# Mutating an antibody against a YlbF family regulator

The starting design was an antibody Fv, modelled against the helices of a YlbF family regulator from a Clostridiales bacterium.

Target sequence: MEIMQAAEQLGRAIKESELYRRFESAKSAYENDQTLMGYLGEYQADKKTLERAGQMEEVDTHLVDTLNERIDELYKLVTENPVYIEYVGAQEAVNRLMEEVNIKITHTITGRMPCSHGCADCASCHHEHE

Starting design: VH: EVQLVESGGGLVQPGGSLRLSCAASGFFFNSLSIHWVRQAPGKGLEWVASIRQEDDEKSYADSVKGRFTISADTSKNTAYLQMNSLRAEDTAVYYCARQLGDDDDLLPPFAYWGQGTLVTVSS VL: DIQMTQSPSSLSASVGDRVTITCRASQSINYVLAWYQQKPGKAPKLLIYSATSLQSGVPSRFSGSRSGTDFTLTISSLQPEDFATYYCQQNDLYPSTFGQGTKVEIK

Here is the predicted structure of the unmutated complex.
């Protein structure tokens, strides 16, 4: 089997995996949630208004306080939203899959495991010297 | 670790130049926003520069403005830090990092880090 | 620029202790604060993002809280692997800034 053919087969397997399908579904739900997109748009706009208000010669403290309270509220509306939580979790899961794929490829080529954060000592994680 | 690898560190004299690379060894399914953070020996973390791939927006710490240039090559999944006019106080381990998620304004935590590359600026 | 004042700079504690580390921002950063753990010779590891959210794979003994511009990292029952240096970071405005760090040592 040629190297590029094997790479294409791997890509298709990843695309057809449950983890990748979960990620695609979560991303679509996130991007198409008009309420969530509305909160994010307002959050960004309020952050820009707050920045501009803080740069004025005379700072309107009532405006600054009001903006900070609304920004805090918008943050919670987004980050506690189940659609947002699922999107972040699904993205993390696919990223972990890609890390595992890279480890598998490296181990198959070299007979060694790469050093990772999960090892007690990089030298001891390799089952061979060097 | 397996996702981000820095390279290009070494020993250089003051006034010299180095180019650091940060290569992504796998896929990231979010925007390619790359950050450089440095840590001088025995000291804390200091943010250096960031690049947002979508619009090529770049930001720099005041301590490096005019001397360092961040760039990215998406065809190679690689970011670069060109360091010119190096000073002794630039001596540090340089880390590259990627953020969690696509929204730089909402969730800009650095979730993915390389293992770092040492830059020593010494006569 | 936003200064992040972290305290204490070091502490000694025993396994099982409750540990708290604080970080104060010089101005409002809303929830845009992260906590990192760093062990010698290693890259930082994200623990808490958005002031209170636990990163995937991080033990539940870690928690973050906010009161205005004061932020707290709490380890409810210190474990041997928790002896490390901890940093807070704001990413609300450029330049992004870190606290100076808190070294947690075994008593």
């Amino acid at each position: 089997m040629e190297i590029m053919q094997a790479a294409e087969q791997l890509g298709r397997a990843i695309k057809e995996s449950e983890l990748y399908r979960r990620f695609e579904s979560a991303k679509s739900a996130y991007e198409n949630d008009q309420t969530l997109m509305g909160y994010l748009g307002e959050y960004q706009a309020d952050k820009k208004t707050l920045e501009r208000a803080g740069q004025m010669e005379e700072v309107d403290t009532h405006l600054v306080d009001t903006l900070n309270e609304r920004i805090d509220e918008l943050y919670k509306l987004v980050t506690e939203n189940p659609v947002y939580i699922e999107y972040v979790g699904a993205q993390e899961a696919v990223n972990r899959l890609m890390e595992e794929v890279n480890i598998k490829i490296t181990h198959t080529i070299t007979g060694r495991m790469p050093c990772s954060h999960g090892c007690a000592d990089c030298a001891s994680c390799h089952h061979e010297h060097e | 670790e397996v996702q981000l690898v820095e390279s290009g560190g070494g020993l250089v004299q003051p006034g010299g130049s180095l180019r650091l690379s940060c290569a992504a060894s796998g896929f990231f399914f979010n925007s390619l926003s790359i950050h450089w953070v440095r840590q001088a020996p025995g000291k804390g973390l200091e943010w250096v520069a960031s690049i947002r791939q979508e619009d090529d927006e770049k930001s720099y710490a005041d301590s490096v403005k005019g001397r360092f240039t961040i760039s990215a090559d998406t065809s190679k999944n690689t970011a670069y830090l060109q360091m010119n006019s190096l000073r002794a106080e630039d001596t540090a381990v340089y880390y590259c990092a990627r953020q969690l998620g696509d929204d730089d304004d909402l969730l800009p935590p650095f979730a993915y880090w390389g293992q770092g590359t040492l830059v020593t600026v010494s006569s | 620029d936003i200064q992040m004042t972290q305290s204490p700079s070091s502490l000694s504690a025993s396994v099982g202790d409750r540990v708290t580390i604080t970080c104060r921002a010089s101005q409002s950063i809303n929830y845009v604060l992260a906590w990192y753990q760093q062990k010698p010779g290693k890259a930082p590891k994200l623990l808490i993002y958005s002031a209170t959210s636990l990163q995937s794979g991080v033990p539940s003994r870690f928690s973050g809280s906010r009161s205005g511009t004061d932020f707290t990292l709490t380890i409810s029952s210190l474990q041997p692997e928790d002896f490390a240096t901890y940093y807070c970071q704001q990413n609300d405005l450029y330049p992004s800034t870190f606290g100076q760090g808190t070294k947690v040592e075994i008593k």

All structures were computer-generated, and binding effects were predicted from them rather than measured. The prefixes H: and L: mark the antibody's heavy and light chains, while target residues have none. Numbering is sequential along each chain.

From the third heavy-chain loop, CDR-H3, H:Leu106 rested on a hydrophobic patch of Leu40, Tyr43, Tyr75 and Val78. In CDR-H1, H:Phe29 met Tyr20, Phe23 and Val94. On the light chain, L:Tyr31 lay against Asp72, Tyr75 and Lys76, while salt bridges joined L:Arg66 to Asp72 and L:Asp92 to Lys47.

## Step 1: H:phenylalanine 27 to tyrosine, H:tyrosine 112 to aspartate, L:tyrosine 31 to arginine

This variant lost much of the starting design's predicted affinity. It gave up the ring of L:Tyr31 and the side chain of H:Tyr112, which had hydrogen-bonded to Asn95. Either loss may have mattered, but no reliable structure emerged.

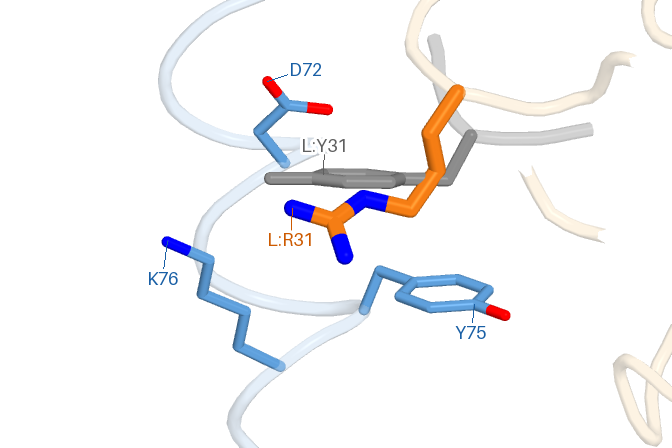
L:tyrosine 31 to arginine near Asp72, Tyr75 and Lys76, with the old side chain gray, the new one orange and target residues blue. These views use one predicted model apiece and draw its polar contacts as dashes; the discussion ignores those that don't recur across predictions.

## Step 2: H:asparagine 30 to serine, H:leucine 106 to isoleucine, L:aspartate 92 to asparagine

Predicted binding strength was lower than for the starting design. H:Ile106 stayed on its patch, trading Leu40 for Thr79, and H:Ser30 made no lasting contact. Neutral L:Asn92 hydrogen-bonded to Lys47 but could not form the salt bridge, a plausible cost. L:Ser28 also lost a hydrogen bond to Asn68.

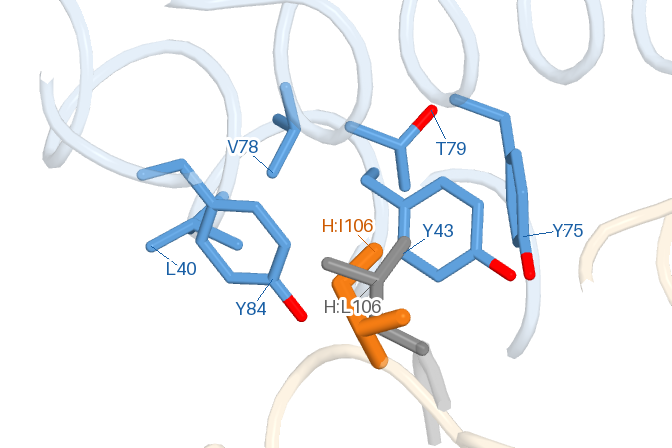
H:leucine 106 to isoleucine, with Leu40, Tyr43, Tyr75 and Thr79.

## Step 3: H:asparagine 30 to serine, H:glycine 101 to aspartate, H:leucine 106 to isoleucine

Applied to the starting design, these mutations strongly disfavored predicted binding. The antibody could not be placed with confidence. H:Gly101 had only grazed Gln91, and aspartate may have restricted the loop or added an unwelcome charge, though it was not tested alone.

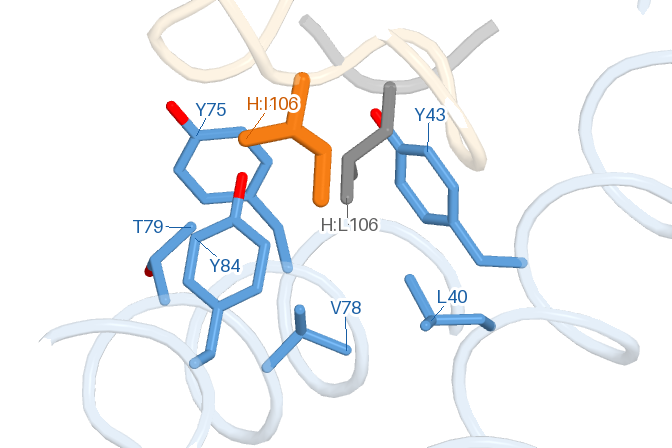
H:leucine 106 to isoleucine, with Leu40, Tyr75, Val78 and Tyr84.

## Step 4: H:leucine 106 to isoleucine, H:leucine 107 to phenylalanine, L:serine 53 to arginine

With these mutations, the antibody was predicted to bind more tightly, and it became the best design so far. Where H:Leu107 had brushed Tyr84, phenylalanine settled among Tyr30, Tyr84, Tyr87 and Val88, natural neighbors for an aromatic ring. H:Ile106 contacted Tyr75, Val78, Thr79 and Tyr84, with a backbone hydrogen bond to the last.

In CDR-L2, the short serine had hardly reached Tyr75, whereas L:Arg53 hydrogen-bonded to Thr79 and leaned on Glu80. Any of the three mutations could have contributed, and all were carried forward.

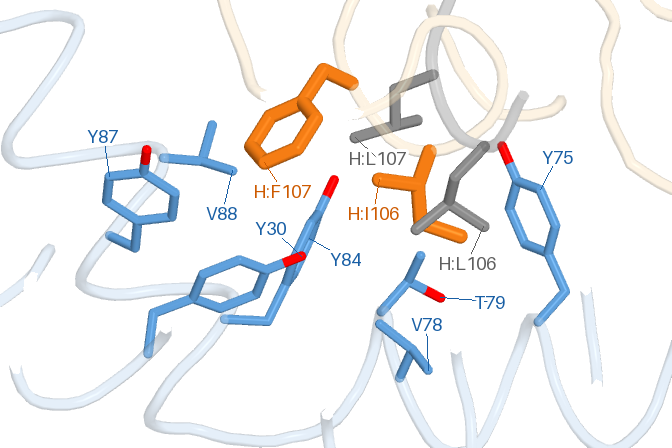
H:leucine 106 to isoleucine and H:leucine 107 to phenylalanine, with Tyr30, Tyr75, Tyr84 and Tyr87.

## Step 5: H:aspartate 105 to glycine, H:isoleucine 106 to lysine, L:asparagine 30 to serine

The prediction pointed to a far worse binder than the best design so far, with no dependable structure. Glycine removed the carboxylate that had paired with Lys47 and hydrogen-bonded to Tyr43, while lysine brought charge to a hydrophobic site. L:Asn30, which had hydrogen-bonded to Asn68 and Asp72, was shortened too. Each change was a possible cause.

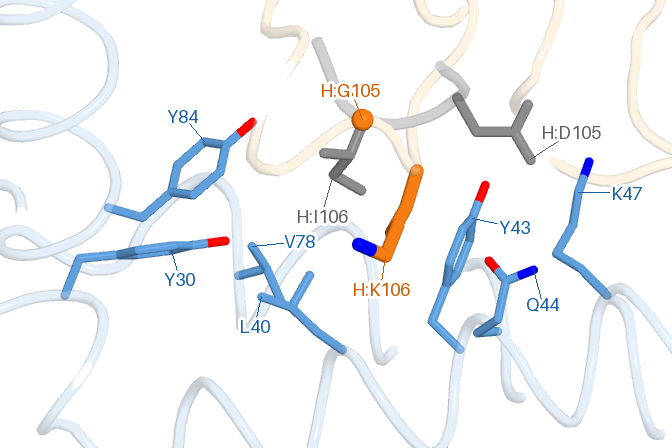
H:isoleucine 106 to lysine and H:aspartate 105 to glycine, with Leu40, Tyr43, Lys47 and Val78.

## Step 6: H:asparagine 30 to glycine, H:phenylalanine 107 to leucine, L:arginine 53 to tyrosine

Against the target, this variant was predicted to perform worse than the best design so far. H:Leu107 left the aromatic cluster and touched only Tyr75, consistent with the ring being useful. H:Gly30 lacked asparagine's hydrogen bonds to Tyr87 and Gln91, and L:Tyr53 held Thr79 but not Glu80.

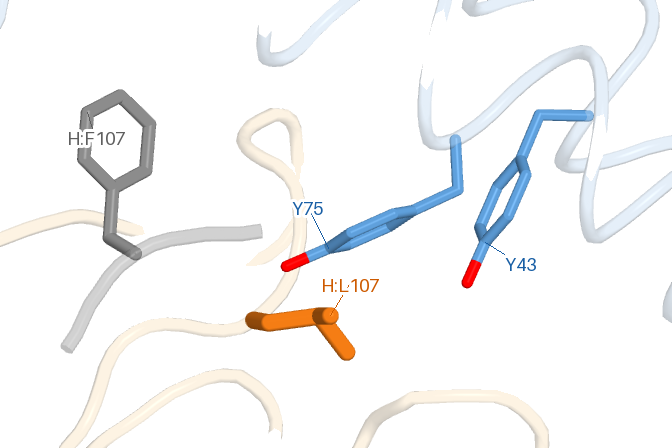
H:phenylalanine 107 to leucine near Tyr43 and Tyr75, with the old binder laid over the new pose.

## Step 7: H:asparagine 30 to serine, H:leucine 100 to glutamate, H:isoleucine 106 to valine

This variant lost a great deal of predicted affinity, and its position on the target was uncertain. Valine may have underfilled the hydrophobic patch, and serine may have missed the hydrogen bonds of H:Asn30. H:Leu100 had skimmed Gln91 and Asn95, so glutamate there also risked repulsion from nearby Glu92.

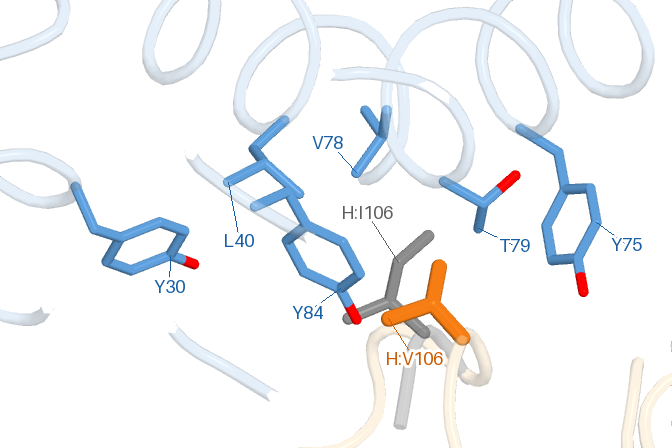
H:isoleucine 106 to valine, with Tyr75, Val78, Thr79 and Tyr84.

## Step 8: H:phenylalanine 29 to glycine, H:tyrosine 112 to aspartate, L:tyrosine 49 to leucine

Computed binding strength was far lower than for the best design so far. None of the new residues held a contact. Both tyrosines had been marginal, but H:Phe29 had covered Tyr20, Phe23 and Val94, so losing its ring probably hurt. The antibody shifted, H:Phe28 took over part of that patch, and L:Arg53 lost a hydrogen bond to Thr79.

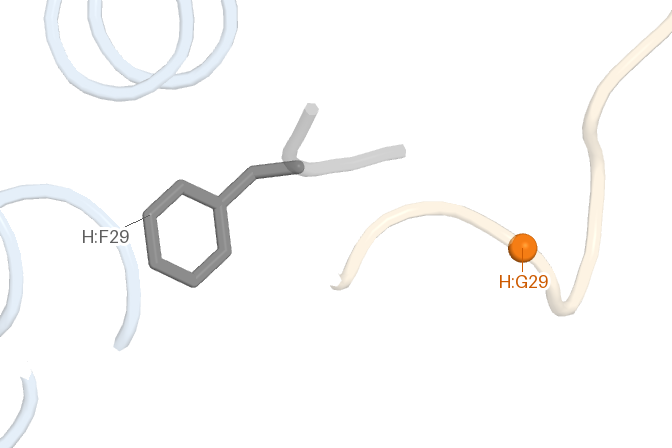
H:phenylalanine 29 to glycine, with the old binder laid over the new pose and no target residue close enough to draw.

## Step 9: H:aspartate 56 to glycine, L:asparagine 30 to histidine, L:arginine 53 to tyrosine

Applied to the best design so far, these mutations favored predicted binding and were kept. L:His30 lost asparagine's hydrogen bond to Asp72, retained the one to Asn68, and lay against Asn68 and Ile71. L:Tyr53 preserved the bonds to Thr79, while neither residue at heavy-chain position 56 engaged the target.

Elsewhere, H:Phe28 gained Tyr20 and Val94 and H:Leu100 gained Gln91, but H:Phe29 released Tyr20 and L:Ser28 lost its bond to Asn68. These trades did not clearly explain the improvement.

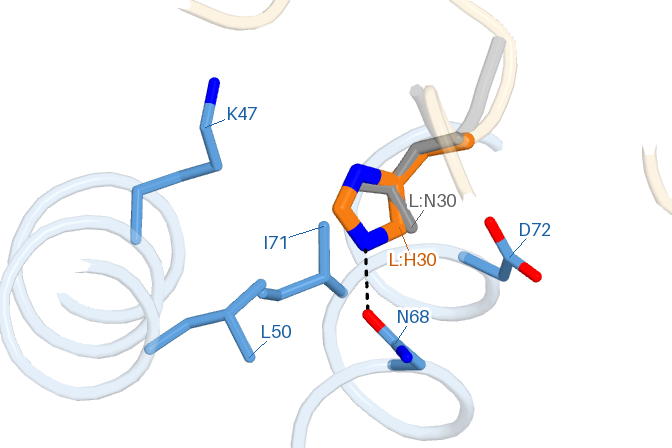
L:asparagine 30 to histidine, with Asn68, Ile71 and Asp72.

## Step 10: H:leucine 100 to aspartate, H:isoleucine 106 to alanine, L:histidine 30 to tyrosine

With these mutations, the antibody was expected to bind far less tightly than the step 9 design. No trustworthy complex emerged. Alanine was probably too small to span Leu40, Tyr43, Tyr75, Val78 and Tyr84 as isoleucine had. Aspartate may have repelled Glu92, and tyrosine may have crowded Asn68.

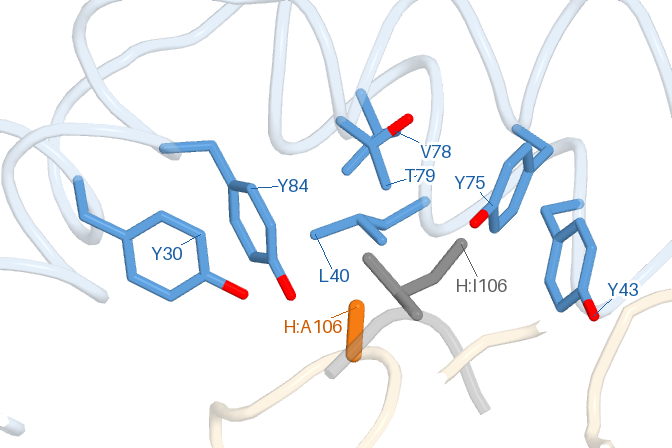
H:isoleucine 106 to alanine, with Leu40, Tyr43, Tyr75, Val78 and Tyr84.

## Step 11: H:phenylalanine 28 to tyrosine, H:aspartate 102 to glutamate, L:tyrosine 31 to glutamate

The model marked this as probably a much worse binder than the best design so far. H:Tyr28 left Tyr20, Phe23 and Val94 for Asn95, perhaps because its hydroxyl suited that patch poorly. H:Glu102 came close to the like charge of the target's Glu31. On the light chain, L:Glu31 kept Tyr75 but lost Asp72 and Lys76.

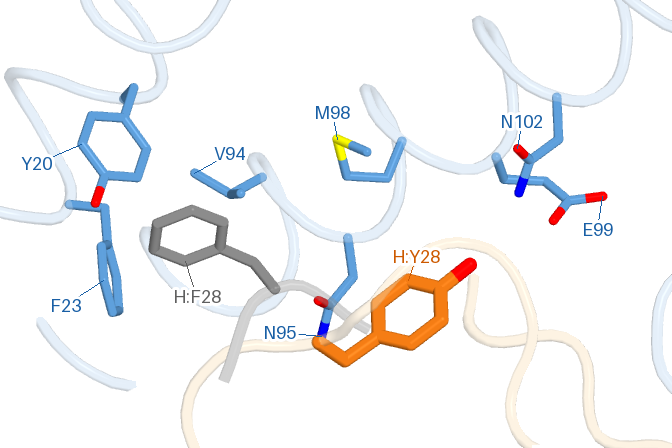
H:phenylalanine 28 to tyrosine, with Tyr20, Phe23, Val94 and Asn95.

## Step 12: H:phenylalanine 28 to tyrosine, L:serine 50 to isoleucine, L:aspartate 92 to leucine

In the model, this variant performed far worse than the best design so far. The antibody moved, and H:Tyr28 had no stable partner. L:Ile50 and L:Leu92 still touched Tyr75 and Lys47, respectively, but without serine's hydrogen bond or aspartate's salt bridge. Nonpolar contact seemed a poor substitute.

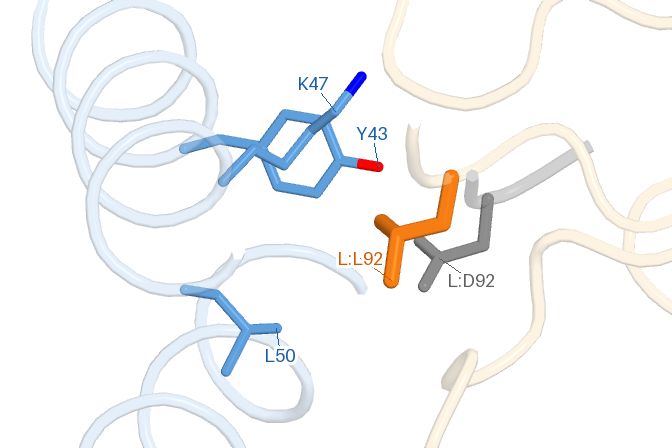
L:aspartate 92 to leucine, with Tyr43, Lys47 and Leu50.

## Step 13: H:aspartate 55 to asparagine, H:leucine 100 to arginine, H:phenylalanine 110 to leucine

This variant lost predicted affinity relative to the best design so far. H:Arg100 added a salt bridge to Glu92, which leucine had only rested against, and the other mutated sites stayed off the target. However, the antibody shifted, H:Asp104 lost a hydrogen bond to Gln44, and H:Asp105 let go of Tyr43. Those losses may have outweighed the new bridge.

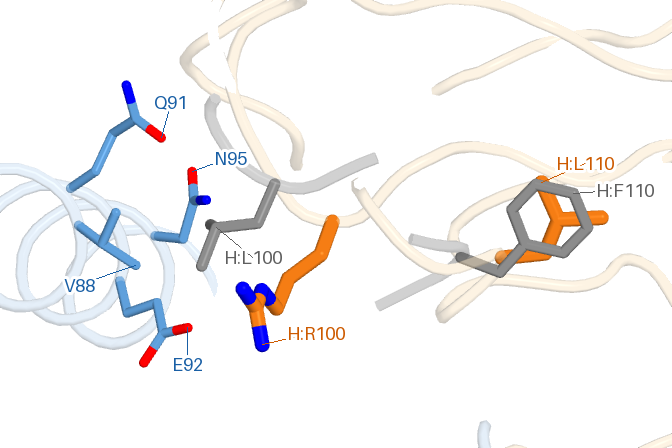
H:leucine 100 to arginine and H:phenylalanine 110 to leucine, with Val88, Gln91, Glu92 and Asn95.

## Step 14: H:phenylalanine 28 to histidine, H:glycine 101 to arginine, L:serine 50 to threonine

Modelled binding strength was lower than for the best design so far. The more polar H:His28 abandoned phenylalanine's hydrophobic patch, and L:Thr50 touched Tyr75 without the hydrogen bond. H:Arg101 reached Val88, apparently too little compensation in a shifted pose that drew H:Leu100 away from Gln91 and Glu92.

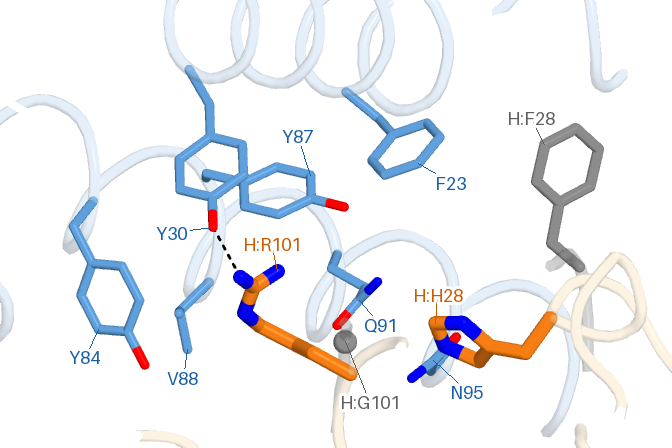
H:phenylalanine 28 to histidine and H:glycine 101 to arginine, with Phe23, Val88 and Gln91.

## Step 15: H:glycine 26 to leucine, H:leucine 32 to alanine, H:leucine 100 to glycine, L:leucine 93 to tryptophan

Added to the best design so far, these mutations favored predicted binding and were kept. H:Leu26 lay against Met98, Val101 and Asn102, a surface glycine had scarcely reached. L:Trp93 extended leucine's contact with Glu51 to Lys47 and Leu50. The added packing plausibly outweighed what H:Gly100 surrendered at Gln91 and Glu92. Heavy-chain position 32 remained outside the interface.

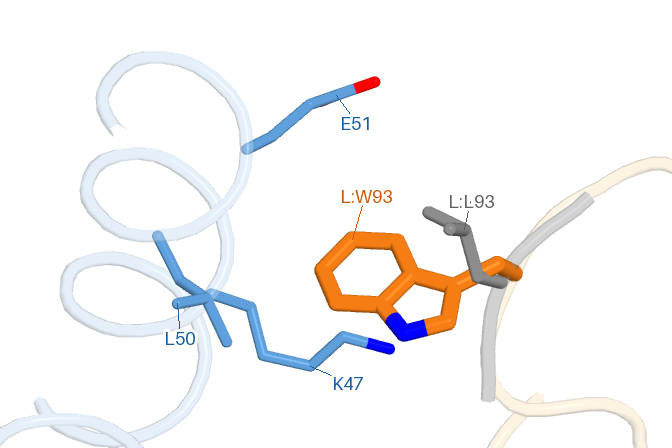
L:leucine 93 to tryptophan, with Lys47, Leu50 and Glu51.

## What this target wants from a binder

The best design overall combined steps 4, 9 and 15. It was predicted to bind far better than the start, with a confidently modelled interface.

Final design: VH: EVQLVESGGGLVQPGGSLRLSCAASLFFFNSASIHWVRQAPGKGLEWVASIRQEDGEKSYADSVKGRFTISADTSKNTAYLQMNSLRAEDTAVYYCARQGGDDDDIFPPFAYWGQGTLVTVSS VL: DIQMTQSPSSLSASVGDRVTITCRASQSIHYVLAWYQQKPGKAPKLLIYSATYLQSGVPSRFSGSRSGTDFTLTISSLQPEDFATYYCQQNDWYPSTFGQGTKVEIK

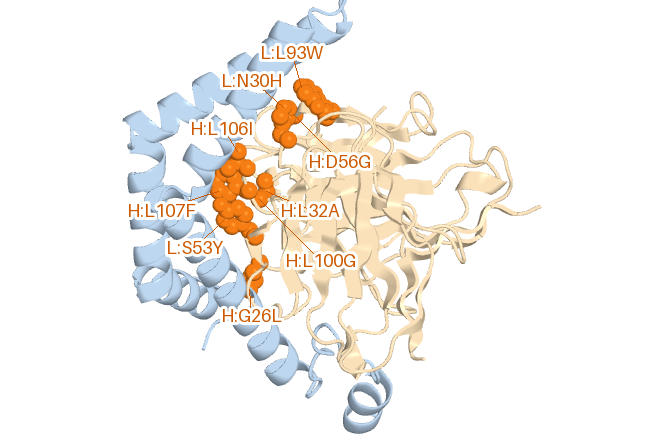
The final complex, with the target pale blue, the binder pale orange and side chains that differ from the start as orange spheres.

Mutations always came in groups, so preferences at single positions remain inferences. In CDR-H3, the predictions favored an acid at H:Asp105 for Lys47 and Tyr43, a bulky aliphatic side chain at H:Ile106, and a ring at H:Phe107 among the target's tyrosines. CDR-H1 suited hydrophobic residues, with H:Leu26 on Met98 and a phenylalanine on Phe23, a role H:Phe29 filled in the final model.

On the light chain, they favored rings at L:His30, L:Tyr31 and L:Trp93, a small hydrogen-bonding L:Ser50 at Tyr75, and a longer partner for Thr79 such as L:Tyr53. The salt bridges of L:Arg66 and L:Asp92 were present at both start and finish.

The predictions argued against shrinking or charging H:Ile106, neutralizing L:Asp92, making H:Phe28 more polar, and stripping the ring from H:Phe29. Designs also fell behind whenever a charged residue replaced H:Leu100, H:Gly101, H:Tyr112 or L:Tyr31.